The target is a NIPSNAP domain-containing protein from a marine sediment metagenome.

Target sequence: MVVYMLTVWYPFNKAQEVTNIVSKYTTFPDFITKWRVFGTAAGKKGVKSYNLIYVQDDKTAEATAYIVRLQQEFTDAVDGYTYKVEILLSMSDMQKAQAVKL

Starting nanobody, numbered sequentially along the chain: DVQLVESGGGVVQPGGSLRLSCVASGYTLSSYDMGWYRQAPGKEREKVAHIKSDGSTDYADSAKGRFTISRDESKNTVYLQMNSLRPEDTAAYYCRARFSGWPEFYWGQGTLVTVSS

Predicted starting complex, target first:
Amino acid sequence: MVVYMLTVWYPFNKAQEVTNIVSKYTTFPDFITKWRVFGTAAGKKGVKSYNLIYVQDDKTAEATAYIVRLQQEFTDAVDGYTYKVEILLSMSDMQKAQAVKL
Amino acid sequence: DVQLVESGGGVVQPGGSLRLSCVASGYTLSSYDMGWYRQAPGKEREKVAHIKSDGSTDYADSAKGRFTISRDESKNTVYLQMNSLRPEDTAAYYCRARFSGWPEFYWGQGTLVTVSS
């Protein structure tokens, strides 16, 4: 299982526009197995949203393309919407990395 | 965390009826878009029916006219009434809760429906 952190920022006055767009996407690809959302206020940047997206191990290319394509919808439609995508390493991934010889 | 428990599956003859239930805990239904999905052996999971927080419904073509999704907020329960069942309706049926306006979602464990003579 691979975990992405999708971090999103948008102005407070754009919150309804963002939720309206999200509501259009009633399903997600089967390779996205879990999605958890946490929000906070980020001062001048408005709303900040942390998104933990859980993906099947062998689907990282597809998941990356899907996530970026989905974010394109928001950046095109919502002025001031920005995002960052990060792949998170598990303790198991860290152990595997330590075993790699250079 | 939200937990969903499906029930009401079983074995039924073609043309029969079943009512599936999905009981939710850890939330109120009014904040969630709910749905039923199914997965037959060797096939991908597919939508059967959705009911949004505002009460509007949407059905897959294979379910229209035979299946009805409904909810009872006092019991935190979503139902799928399945009538005129066919062998091709045989699948594991899953309840899904999606927080309205957000991408966050939860799955139940599933309930098995078998339609055979």

All structures and binding effects described here were computed, not measured.

## Design 1

The CDR3 substitutions P103->Y/E104->Q/Y106->Q were predicted to weaken binding greatly against the starting nanobody, the first reference. Binder P103 had rested on target F28, W35 and V37, while E104 hydrogen-bonded to the V37 backbone and Y106 lay against target R36. The variant could not be placed reliably, and the loss could not be assigned to any one substitution.

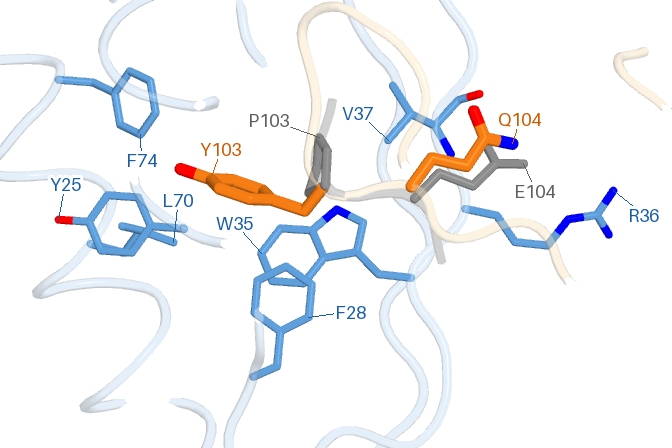
P103->Y/E104->Q near target F28, W35, R36 and V37, with old side chains gray, new ones orange and target residues blue. In every panel, a dashed line is a polar contact in that particular model; the text follows the consensus of the predictions, so the two can differ.

## Design 2

P103->I alone gave a poorer predicted binder than the reference. Isoleucine kept the position hydrophobic, yet no dependable binding mode emerged. Proline's compact ring or its restraint on the backbone may have helped the loop fit against target F28, W35 and V37.

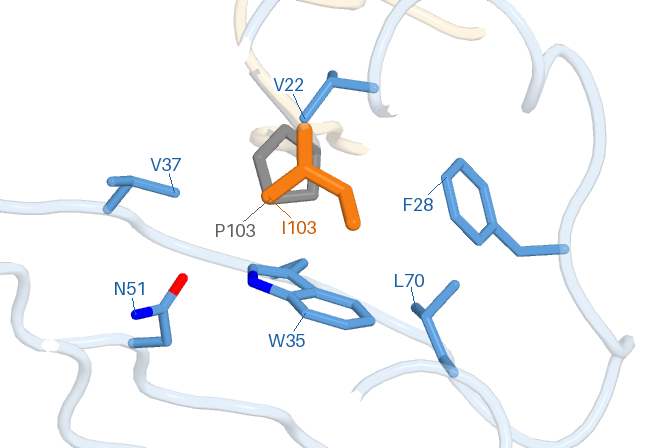
P103->I among target V22, F28, W35 and V37.

## Design 3

With F105->E, the nanobody scored far below the reference. Binder F105 had nestled against target F28 and the stretch from I32 to W35. The new complex was uncertain, but a carboxylate would probably pay heavily for shedding water in such nonpolar surroundings.

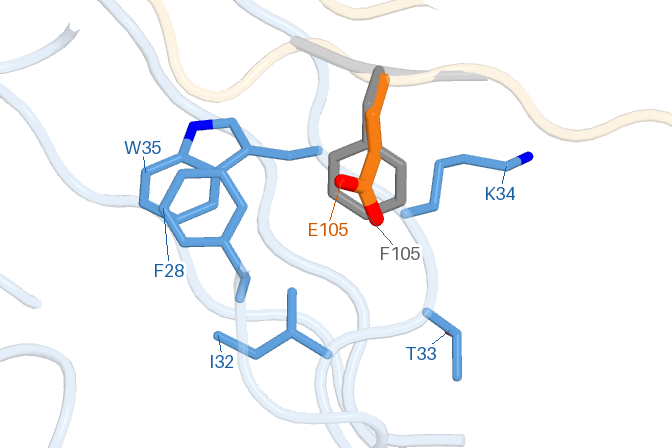
F105->E laid onto the reference pose, with target F28, I32 and W35.

## Design 4

G101->L/W102->V/P103->I made a much poorer predicted binder. In the reference, binder G101 had grazed target T19, V22 and S23, and both W102 and P103 had leaned on target V37. The variant's contacts were unresolved. Since the loss exceeded that of P103->I alone, one or both of the other substitutions probably added harm.

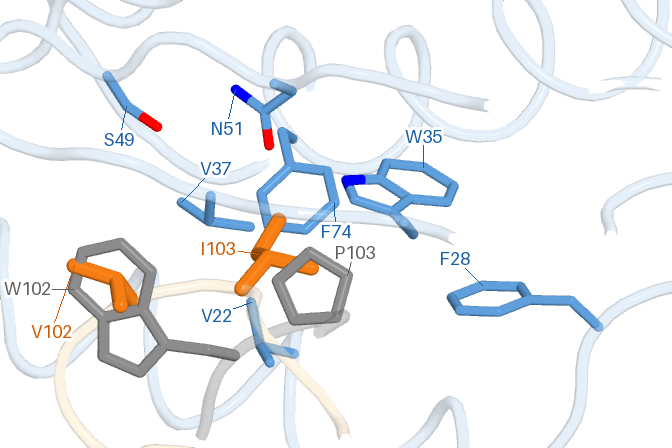
W102->V/P103->I beside target V22, F28, W35 and V37.

## Design 5

Y106->D was predicted to weaken binding. The binder's tyrosine had lain against target R36, so an aspartate might seem to offer a salt bridge, but no trustworthy model supported one. A broad aromatic ring may suit that arginine better than a short acid does.

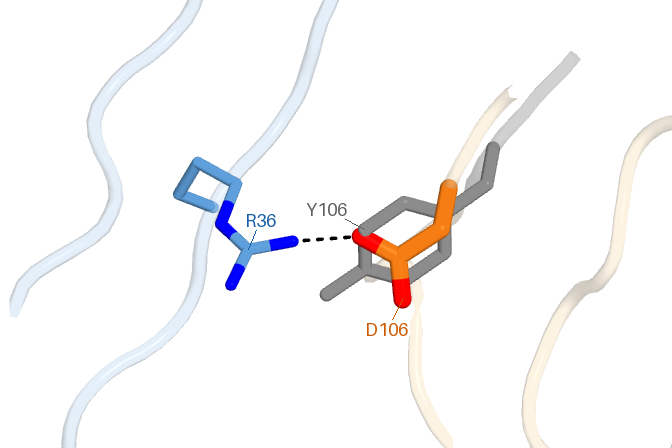
Y106->D next to target R36.

## Design 6

P103->G scored far below the reference. Glycine removed the ring that had met target F28, W35 and V37, and the nanobody's placement became uncertain. Losing both nonpolar surface and loop stiffness could explain why it fared worse than isoleucine.

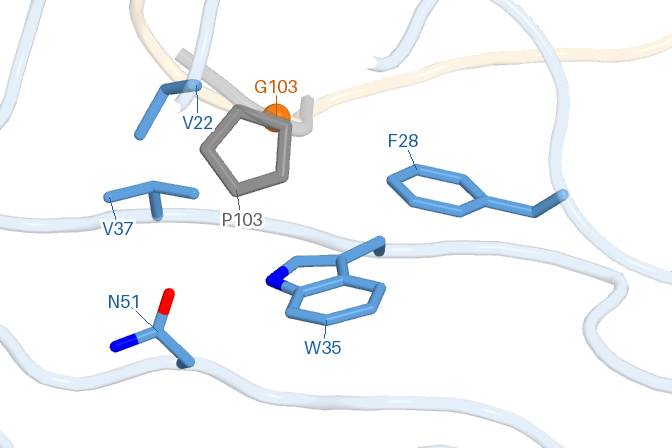
P103->G with target V22, F28, W35 and V37.

## Design 7

The substitution R98->K was predicted to weaken binding sharply. Binder R98, in CDR3, had hydrogen-bonded to the backbone of target V22 and Y25 while touching F28. The variant had no well-defined fit. Lysine kept the charge but presumably lacked the reach and hydrogen-bonding geometry of arginine's flat guanidinium group.

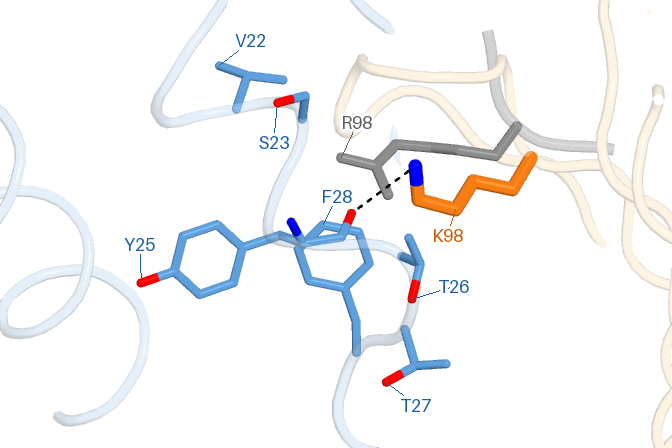
R98->K facing target V22, Y25 and F28.

## Design 8

S31->Y, in CDR1, gave a better predicted binder and became the reference. Neither serine nor tyrosine touched the target consistently, so the contacts did not explain the gain.

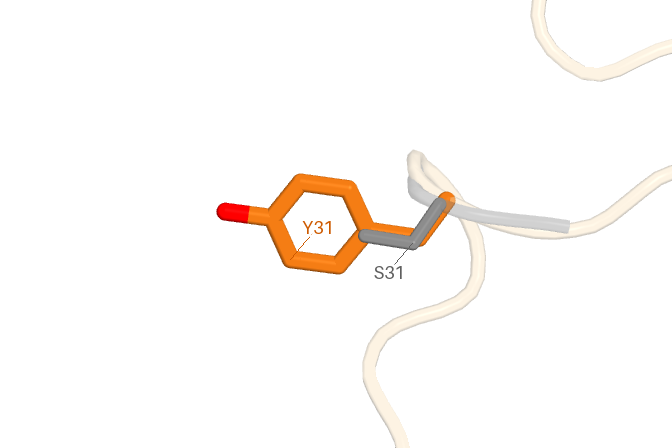
S31->Y, with no target residue close enough to draw.

## Design 9

Adding M34->V to the new reference was predicted to weaken binding greatly. Binder M34, also in CDR1, had made no lasting target contact, and the variant could not be positioned with confidence. Any effect was probably indirect.

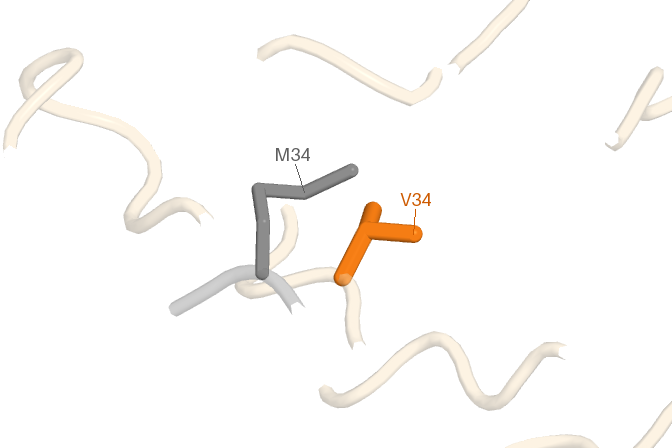
M34->V, without any target residue nearby.

## Design 10

F105->H produced a much poorer predicted binder. Histidine kept a ring at the position facing target F28, I32 and W35, but yielded no reliable complex. Together with the glutamate result, this suggested that polarity was unwelcome there, even in an aromatic side chain.

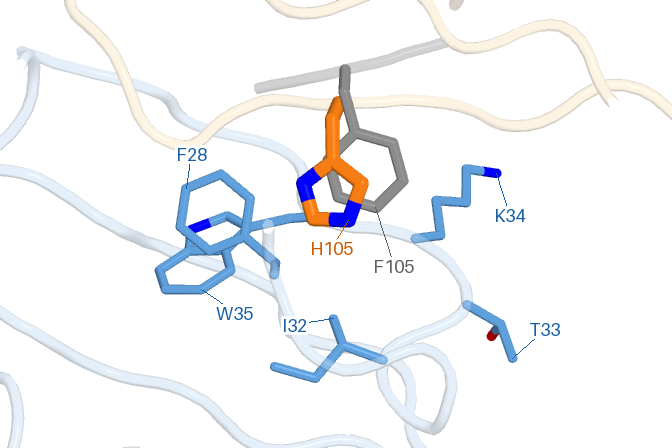
F105->H against target F28, I32 and W35.

## Design 11

Y106->D, now in the presence of binder Y31, scored far below the reference. The ring that had met target R36 was again removed, and the binding mode was again unclear. Losses in both backgrounds suggested that opposite charge could not replace that packing.

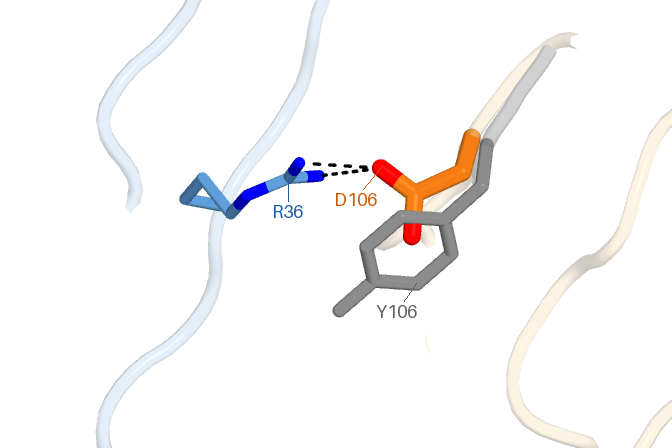
Y106->D alongside target R36.

## Design 12

G101->Y was predicted to weaken binding substantially. Binder G101 had only brushed the target helix bearing T19, V22 and S23, and the tyrosine's contacts could not be established. A bulky residue may crowd that helix or distort the loop, as the leucine in design 4 might also have done.

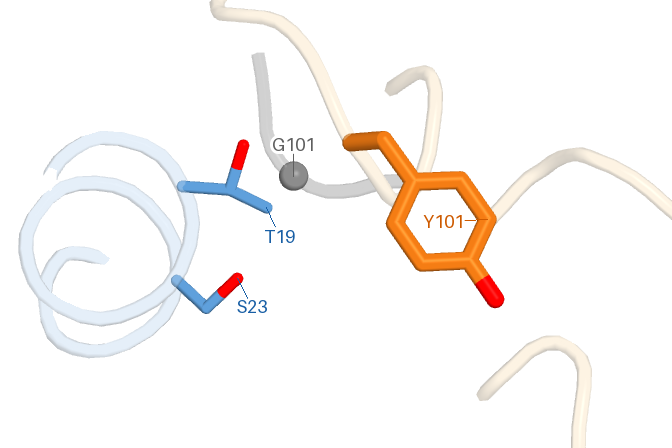
G101->Y superimposed on the reference pose, near target T19 and S23.

## Design 13

R96->L/W102->S/P103->R was predicted to strengthen binding greatly, and all three CDR3 substitutions joined Y31 in the reference. Binder R96 had hydrogen-bonded to the backbone of target T26, whereas L96 settled against target F28, a natural partner for a nonpolar side chain. S102 only skimmed target V22 and V37, giving up the tryptophan's packing on V37. R103 kept proline's contact with target W35 and exchanged F28 and V37 for V22.

Elsewhere, binder D1 gained a salt bridge to target K34 and packing against R36, and binder R45 met target D30. Binder Y37 left target T27, R98 lost its hydrogen bond to target Y25, and E104 lost contact with target R36. These scattered changes suggested that the interface had resettled, and no single substitution could be credited.

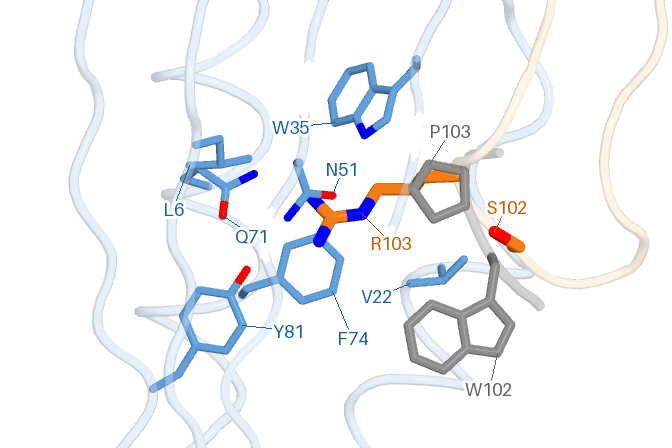
W102->S/P103->R near target V22, W35, N51 and F74.

## Design 14

L96->V/R103->S/F105->L scored far below the updated reference. Each substitution shrank a side chain that had touched the target: L96 at F28, R103 at V22 and W35, and F105 at F28, I32 and W35. Poorer coverage of this hydrophobic surface was a plausible cause, though the structure was uncertain and the individual effects inseparable.

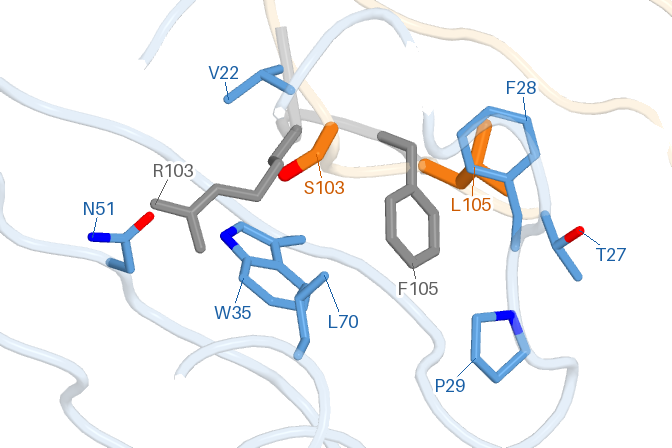
R103->S/F105->L laid onto the reference pose, with target V22, F28 and W35.

## Design 15

M34->V, applied to design 13, gave a better predicted binder and was carried forward. Neither residue made steady target contact, but other contacts shifted. Binder V2 gained a backbone hydrogen bond to target K34 and replaced D1 in packing against target R36. Binder R103 left target V22 and hydrogen-bonded to the T27 backbone, while binder R98 lost its bond to V22.

The same substitution had scored far below the reference in design 9. Position 34 usually points into a nanobody's core, so valine may have supported the remodelled CDR3 while disturbing the original one.

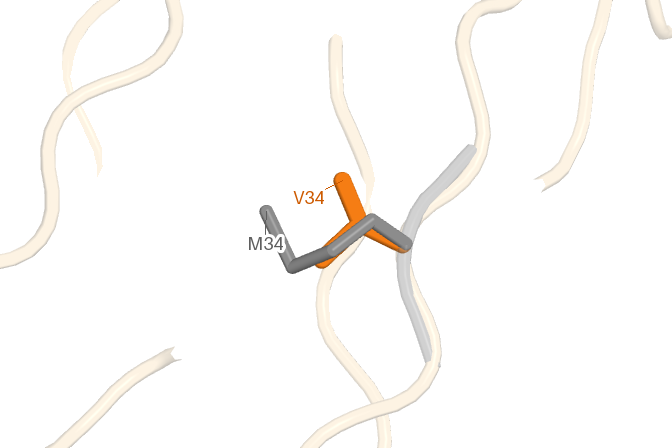
M34->V, with no target residue in drawing range.

## Design 16

F105->Q was predicted to weaken binding markedly. Binder Q105 kept the main-chain hydrogen bond with target W35, still touched F28 and added a bond to its backbone, but lost the packing on I32 and W35. Binder R45 gained a salt bridge to target D30, V2 packed against target K34, and R103 traded its bond to target T27 for contact with V22. The new contacts apparently could not make up for the buried phenyl ring.

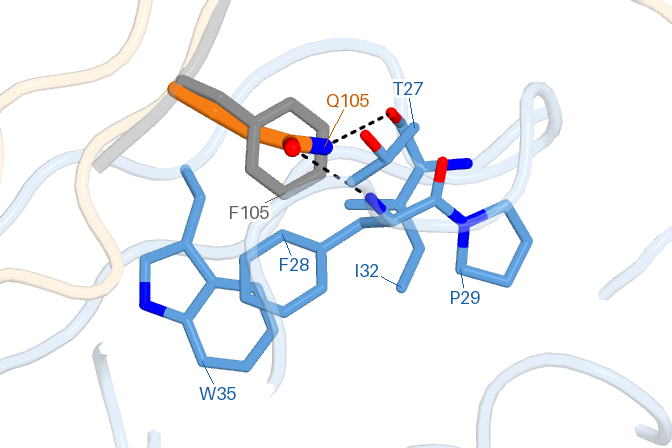
F105->Q among target F28, I32 and W35.

## The resulting nanobody

Design 15 was the best overall and a far better predicted binder than the start. It carried S31->Y/M34->V/R96->L/W102->S/P103->R, and its interface was modelled with confidence.

Final sequence: DVQLVESGGGVVQPGGSLRLSCVASGYTLSYYDVGWYRQAPGKEREKVAHIKSDGSTDYADSAKGRFTISRDESKNTVYLQMNSLRPEDTAAYYCLARFSGSREFYWGQGTLVTVSS

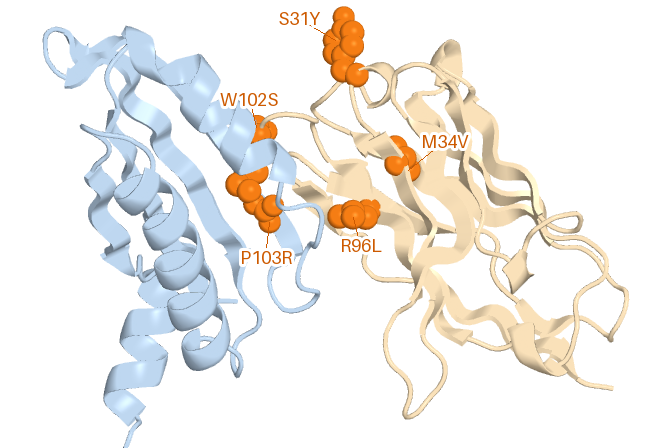
The whole final complex, with the target pale blue, the binder pale orange and side chains that differ from the start as orange spheres.

## What the predictions favored

The predictions favored a CDR3 that covered the target's hydrophobic surface around F28 and W35. Binder L96, R98, R103, F105 and framework W107 all converged on target F28, while F105 and W107 formed main-chain hydrogen bonds with target W35 and T33, respectively. Position 103 suited a long side chain with a polar tip, at least alongside L96 and S102: in the final model, arginine lay against target F28, W35 and L70 and hydrogen-bonded to Y66 and the backbone of Y25 and T27. Along the target strand, binder E104 rested on V37, and target K34 and R36 received salt bridges from binder D1 and packing from Y106.

The models favored keeping a nonpolar aromatic ring at binder position 105, arginine at 98, glycine at 101 and tyrosine at 106. They disfavored polar residues at 105, lysine at 98, bulk at 101, aspartate at 106, glycine or isoleucine at 103, and shrinking 96, 103 and 105 together. Away from the interface, they favored tyrosine at 31, and valine at 34 only with the remodelled CDR3.